Side-chain replacements in a nanobody against Shewanella TonB

The target is the energy transducer TonB from Shewanella: MSREGWVNVEETVNEQGFVSHVEVLGSKGGKQFETETVKAVSKWRYAPKFVDGKPVSAKTWSKISFTL

The starting nanobody, numbered sequentially rather than by an antibody scheme: QVQLQESGGGLVQAGGSLRLSCAASGSIDDILVMGWYRQAPGKEREFVAGIYLSGRTYYADSVKGRFTISRDNAKNTVYLQMNSLKPEDTAVYYCAVSTDGSLGTPYQGVPSTIYWGQGTQVTVSS

In silico complex, binder last:
């Protein structure tokens, strides 16, 4: 049998492209999925967002699905 | 596959209050966000308020401070408490839910599938 679930998060990406904050907006399948998602997403790297040639903090959103 | 049942609309005098309800049924396990839109005669449908599964809320500027959105996750029901109603709040109010995105202003990179209710009339007289 498969164990399924999902986690939707809002991420704050700082001026260096690192994830500085993760907020869970919703989830299904248990608290362990939230914990694993926050842990994994906190390690992600992004290209920084630029405004007028300067890097800025920005928000982005991700849905992480858990399937077998 | 999501069915939405709205209630609570009606006629009310300016300054009055109404509470709208919307219960979701069917394929509800993946609902992330529930909320409300409204459409006045001759105008485009506009976002009013949304609430994420986490309980985080957000509102259109025109209703901030007057309207309060809430949800009961066990019942998959969203509520809109509308206080200090004005004639310009007169509209058909639509319940909306999304399973994979957000309501209101689109967020970059977040796809959205929106399910709509049939609408409930709110009329505010002077």
């Amino acid at each position: 049998m498969s164990r399924e679930g999902w986690v939707n998060v809002e991420e704050t990406v700082n001026e260096q492209g690192f994830v500085s904050h993760v907020e869970v907006l919703g989830s299904k399948g248990g608290k362990q999925f939230e914990t694993e998602t926050v842990k994994a997403v906190s390690k992600w790297r992004y290209a920084p967002k630029f405004v007028d040639g300067k890097p800025v903090s920005a928000k982005t959103w991700s849905k992480i699905s858990f399937t077998l | 596959q999501v069915q939405l049942q709205e209630s609570g609309g009606g006629l009310v005098q300016a300054g009055g209050s109404l509470r709208l309800s919307c219960a979701a049924s069917g394929s509800i396990d993946d609902i992330l966000v529930m909320g409300w839109y409204r459409q006045a005669p001759g105008k485009e449908r506009e976002f009013v308020a949304g609430i994420y599964l986490s309980g985080r809320t957000y509102y259109a500027d025109s209703v901030k401070g007057r309207f309060t959105i809430s949800r009961d996750n066990a019942k998959n029901t969203v509520y809109l408490q509308m206080n200090s109603l004005k004639p310009e709040d007169t509209a058909v109010y639509y319940c909306a839910v999304s399973t994979d995105g957000s309501l209101g202003t689109p967020y970059q990179g977040v796809p959205s599938t929106i399910y709509w209710g049939q609408g409930t009339q709110v009329t505010v007289s002077s």

The structures, and every judgment of whether a change strengthens, weakens or preserves binding, are computed rather than measured.

The first design makes the replacement Q108K in the nanobody's CDR3, where the glutamine only grazes target W61. The prediction comes out beneficial, and this becomes the running best. The lysine finds no lasting partner on the target, so the contacts do not explain the gain.

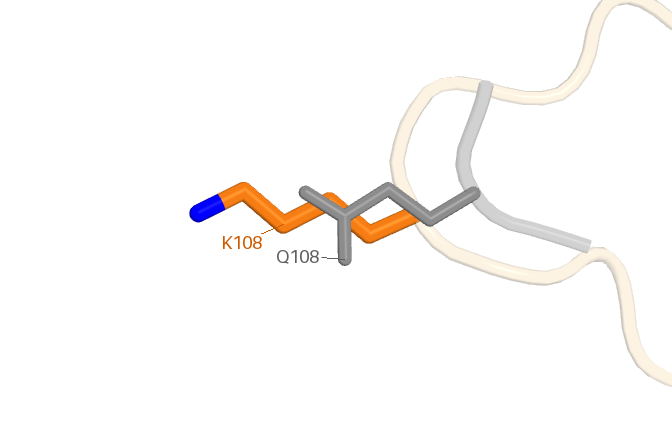
Q108K, with no target residue near enough to draw; close-ups show the old side chain in gray, the new one in orange and target residues in blue. Dashes in these pictures mark polar contacts in a single prediction; only those that persist from model to model count as bonds in the text.

L53F changes a CDR2 leucine that rests against target G26. Predicted binding strength is far lower than for the running best, so the leucine stays. The variant cannot be placed on the target with confidence. A glycine lets its neighbor come right up to the backbone, and there may be little room there for a rigid ring.

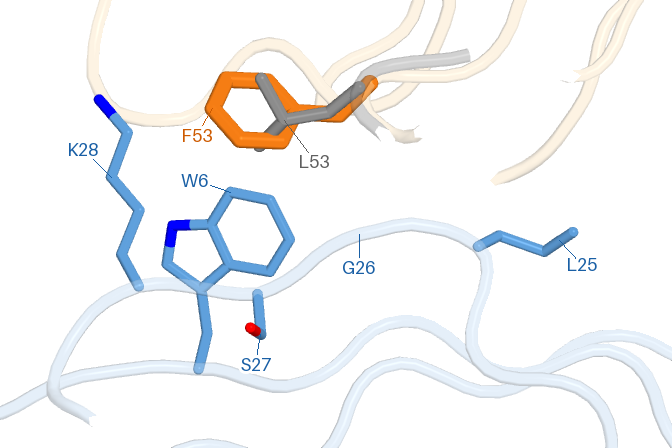
L53F, with target W6, L25, G26, S27 and K28.

D100E+G101P alters adjacent CDR3 residues, neither in steady contact with TonB. Against the target, this variant is predicted to perform far better than the running best, and both replacements carry forward. E100 now lies against target W61, and P101 against L25 and W61, while binder Y107 extends its contacts to target E10, K59 and T60. Proline plausibly stiffens the loop while covering nonpolar surface, and glutamate reaches farther than aspartate, but their contributions cannot be separated.

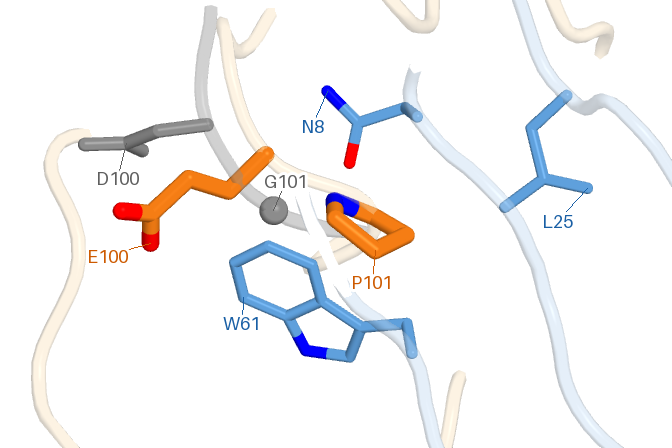
D100E+G101P, with target N8, L25 and W61.

In D29Q+Y52N, the original CDR1 aspartate brushes target W6 and K28, and the CDR2 tyrosine leans on target L25. The computed affinity trails that of the running best by a wide margin, and the pair is dropped. No reliable pose emerges. A small polar asparagine is probably a poor cover for L25, though the glutamine may share the blame.

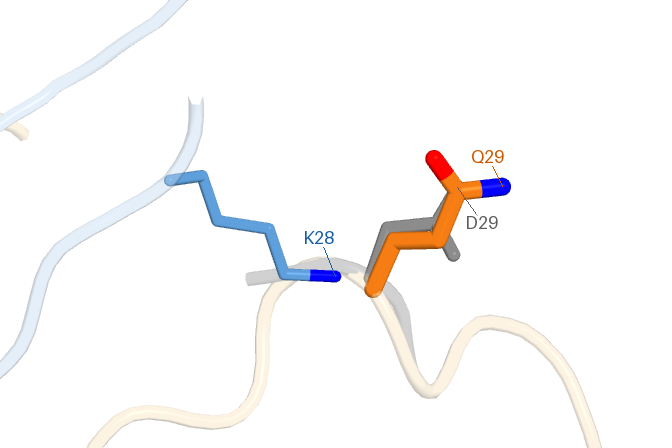
D29Q beside target K28, with the variant laid onto the earlier design's pose.

K108E+S112G changes two CDR3 residues that have no persistent hold on the target. The variant is expected to bind more avidly than the running best and takes its place. E108 forms a salt bridge with K49 in a target loop, G112 remains unengaged, and binder L53 gives up a contact with target W6. The new charge pair is the likeliest explanation, since a lysine at 108 could not make it, although the glycine may also matter.

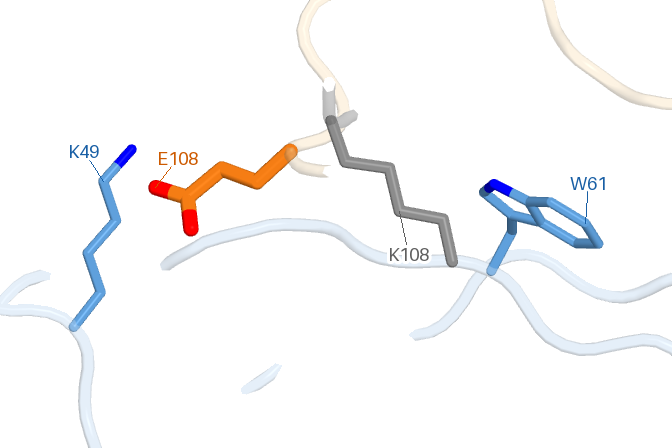
K108E, with target K49 and W61.

L32V+Y52K replaces the CDR1 leucine nestled among target W6, N8, L25 and G26, together with the tyrosine on L25. The computed verdict is strongly detrimental, and neither is kept. There is no trustworthy pose to inspect. Shortening the leucine could leave a gap, and lysine would bring a charge to a nonpolar patch; either might be enough.

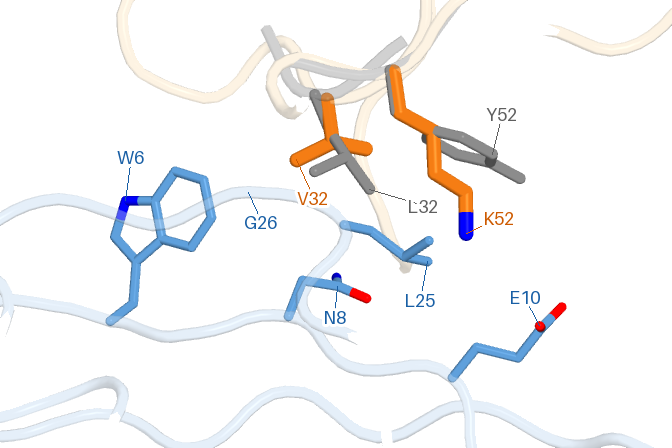
L32V+Y52K laid onto the earlier design's pose, with target W6, N8, E10, L25 and G26.

T105G removes a CDR3 side chain that makes no regular contact with TonB. Modelled binding is weaker than for the running best, so the threonine stays. Glycine makes no contact either, but its neighbors shift: binder E100 leaves target W61, P101 leaves L25 and Y107 leaves K59, while binder V110 settles on W61. The added backbone freedom probably unsettles the loop.

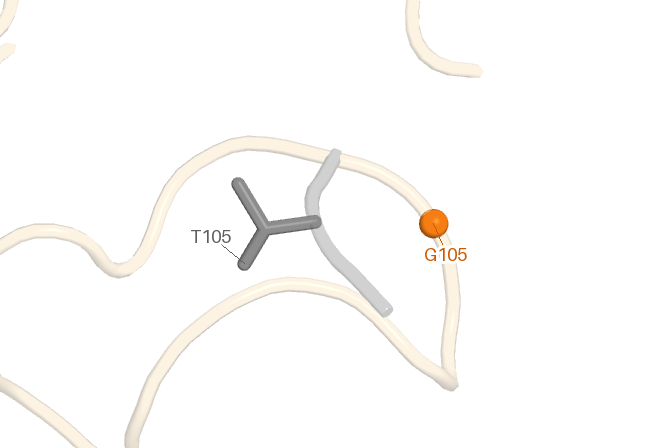
T105G, with the old binder laid onto the new pose and no target residue near enough to draw.

R56F+T99P replaces the CDR2 arginine that forms salt bridges with target E10 and E23, and a CDR3 threonine that skims target N8. In the prediction, the variant performs far worse than the running best and is set aside. F56 only grazes E23 and L25, and P99 has no steady partner. Binder L32, E100 and P101 also lose touch with target G26, W61 and L25, respectively. The missing positive charge is a likely cause, and the proline may distort CDR3 as well.

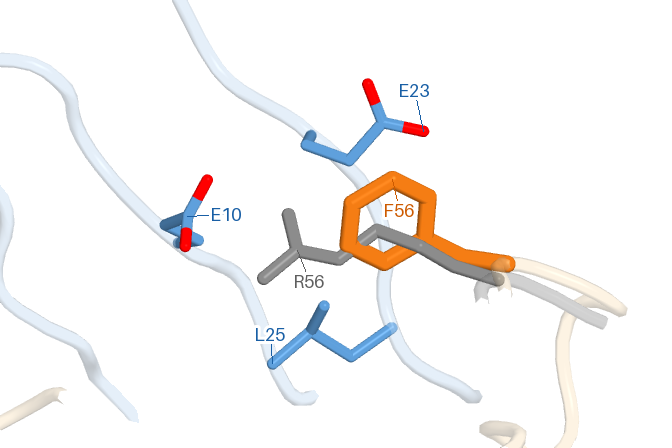
R56F, with target E10, E23 and L25.

V110M lengthens a CDR3 residue with no stable target contact. Its predicted affinity roughly equals that of the running best, which keeps its valine. Methionine does not engage the target either, which presumably explains the indifference.

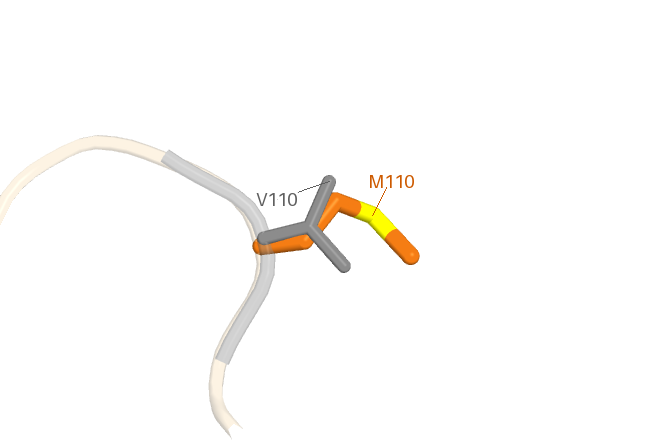
V110M, with no target residue close enough to show.

Y52W+P101I changes the binder's tyrosine on target L25 and its proline on L25 and W61. This variant is expected to bind much less avidly than the running best and is not retained. Its position on the target is uncertain. Both new residues are hydrophobic, so shape may be the trouble: tryptophan could crowd the site, or isoleucine could release a bend that proline holds.

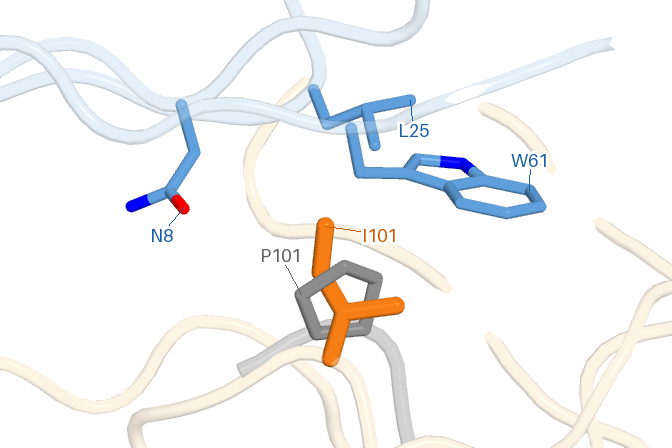
P101I, with target N8, L25 and W61.

Y107Q replaces the CDR3 tyrosine that hydrogen bonds to target E10 and lies across E10, K59, T60 and W61. The replacement is computed to be detrimental, and the tyrosine stays. Glutamine keeps none of those contacts. Binder E100 also comes off target W61, P101 comes off L25, and the salt bridge from E108 to target K49 opens. The broad ring seems to anchor the surrounding loop in a way that a flexible amide cannot.

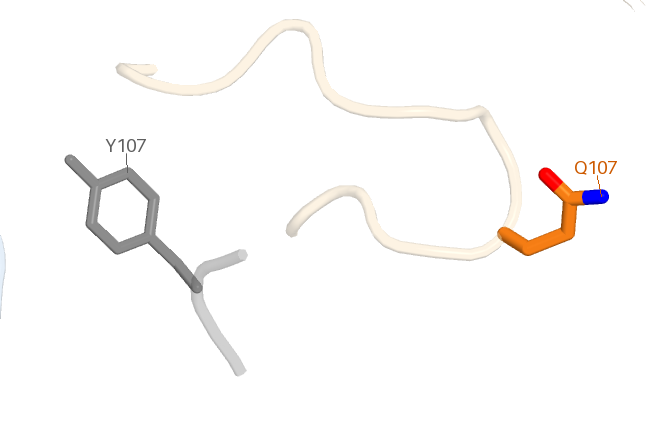
Y107Q, with the old binder laid onto the new pose and no target residue within drawing range.

In L53H+E100F, the binder's leucine starts out against target G26, with a backbone hydrogen bond to the backbone of L25, and its glutamate against target W61. The modelled variant performs worse than the running best, so neither replacement is adopted. Both new residues preserve those contacts, and binder P111 gains one with W61, but binder L32 loses G26 and P101 loses L25. One or both rings may be fitting in at their neighbors' expense.

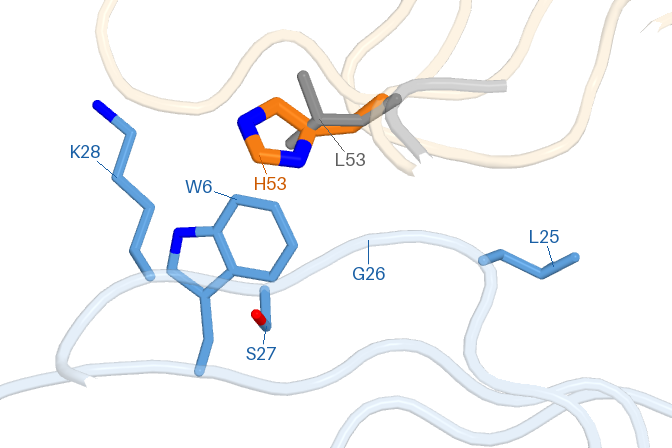
L53H, with target W6 and L25 through K28.

D29S changes the CDR1 aspartate, which in the running best makes a backbone hydrogen bond to target K28. The computed affinity is about level with that of the running best, and the aspartate is retained. Serine has no lasting contact, suggesting that this hydrogen bond is worth little.

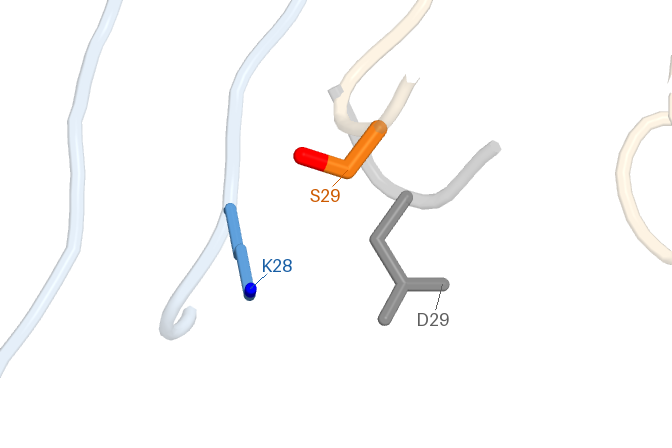
D29S, with target K28.

D30F+L53Y replaces the CDR1 aspartate that hydrogen bonds to target W6, along with the binder leucine beside target L25 and G26. The variant is predicted to bind far less avidly than the running best and is dropped. F30 trades the hydrogen bond for packing against W6, while binder L32 loses W6. Y53 still touches G26 but lacks the backbone bond to L25. Added bulk apparently fails to repay the lost hydrogen bonds, though the cost cannot be assigned to either position.

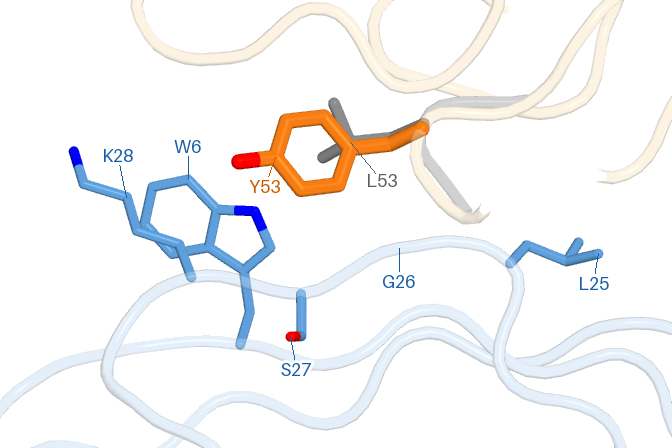
L53Y, with target W6 and L25 through K28.

L53I+Y107H changes that same leucine and the binder tyrosine spanning target E10, K59, T60 and W61. The prediction is strongly unfavorable, and the running best stands. Isoleucine keeps the leucine's contacts and adds target W6, whereas histidine holds only W61. Binder E100 loses W61 and P101 loses L25, as binder V110 moves onto W61. The CDR3 losses resemble those with Y107Q, which casts suspicion on the histidine without clearing the isoleucine.

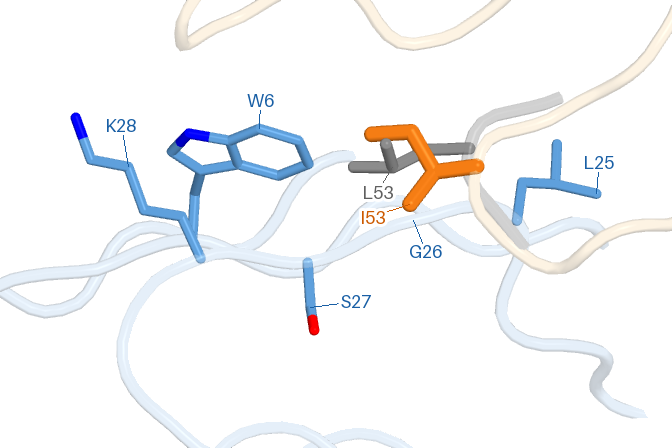
L53I, with target W6, L25, G26, S27 and K28.

Y52L exchanges the binder tyrosine on target L25 for an aliphatic side chain. The computed effect is severely detrimental, so the tyrosine remains. Leucine still touches L25, and binder L53 gains target W6, but binder L32 slips off target G26 and R56 no longer packs against E23. These modest shifts explain the large penalty only in part; the flat ring may help position the side chains around it.

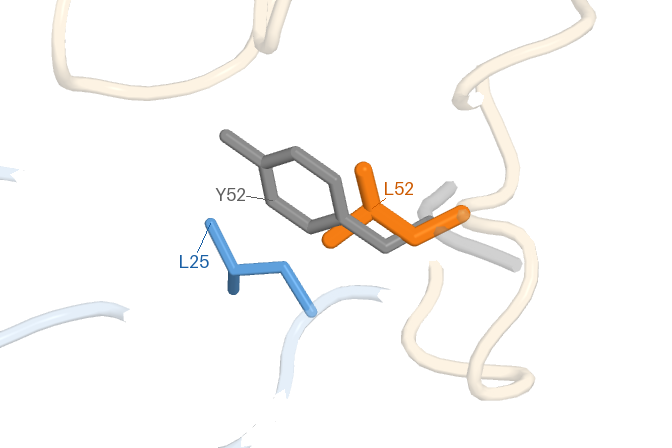
Y52L, with target L25.

R56H replaces the binder arginine paired with target E10 and E23. Predicted binding strength is far below that of the running best, and the arginine is kept. Histidine forms neither salt bridge and scarcely reaches E23. Like phenylalanine, it is shorter than arginine, and it is mostly uncharged at neutral pH, so this site appears to need both reach and positive charge.

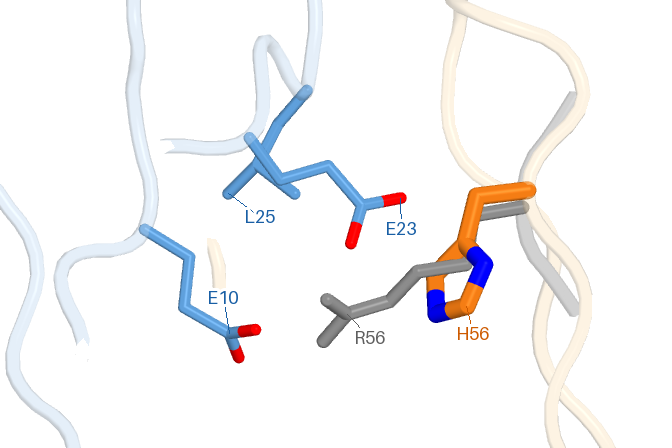
R56H, with target E10, E23 and L25.

The best design overall carries D100E+G101P+Q108E+S112G and is predicted to bind far better than the starting nanobody: QVQLQESGGGLVQAGGSLRLSCAASGSIDDILVMGWYRQAPGKEREFVAGIYLSGRTYYADSVKGRFTISRDNAKNTVYLQMNSLKPEDTAVYYCAVSTEPSLGTPYEGVPGTIYWGQGTQVTVSS

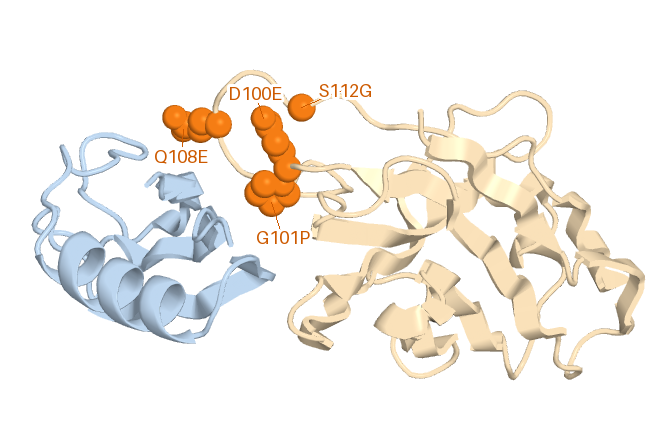
The whole final complex, with the target in pale blue, the binder in pale orange and side chains that differ from the start as orange spheres.

The predictions favor a binder that covers W6, L25 and W61 on the target's strands and complements the charges nearby. In CDR1, that means a hydrogen bond from D30 to target W6 and an aliphatic L32 against W6, N8, L25 and G26, though neither is replaced on its own. In CDR2, they favor tyrosine at 52 on target L25, leucine at 53 against G26, and a long, positive R56 between E10 and E23. Binder L53 and the untested S54 also hydrogen bond to the target's backbone.

All the predicted gains come from CDR3, where the favored arrangement has E100 and P101 over target W61, with the proline also on L25. It retains tyrosine at 107 across target E10 and K59 to W61, and places an acidic residue at 108 opposite K49. Binder positions 29 and 110 tolerate serine and methionine, respectively. The predictions argue against rings at 53, replacing Y52 or Y107, removing the charge at 56, and putting glycine at 105, which seems to support the interface without touching the target.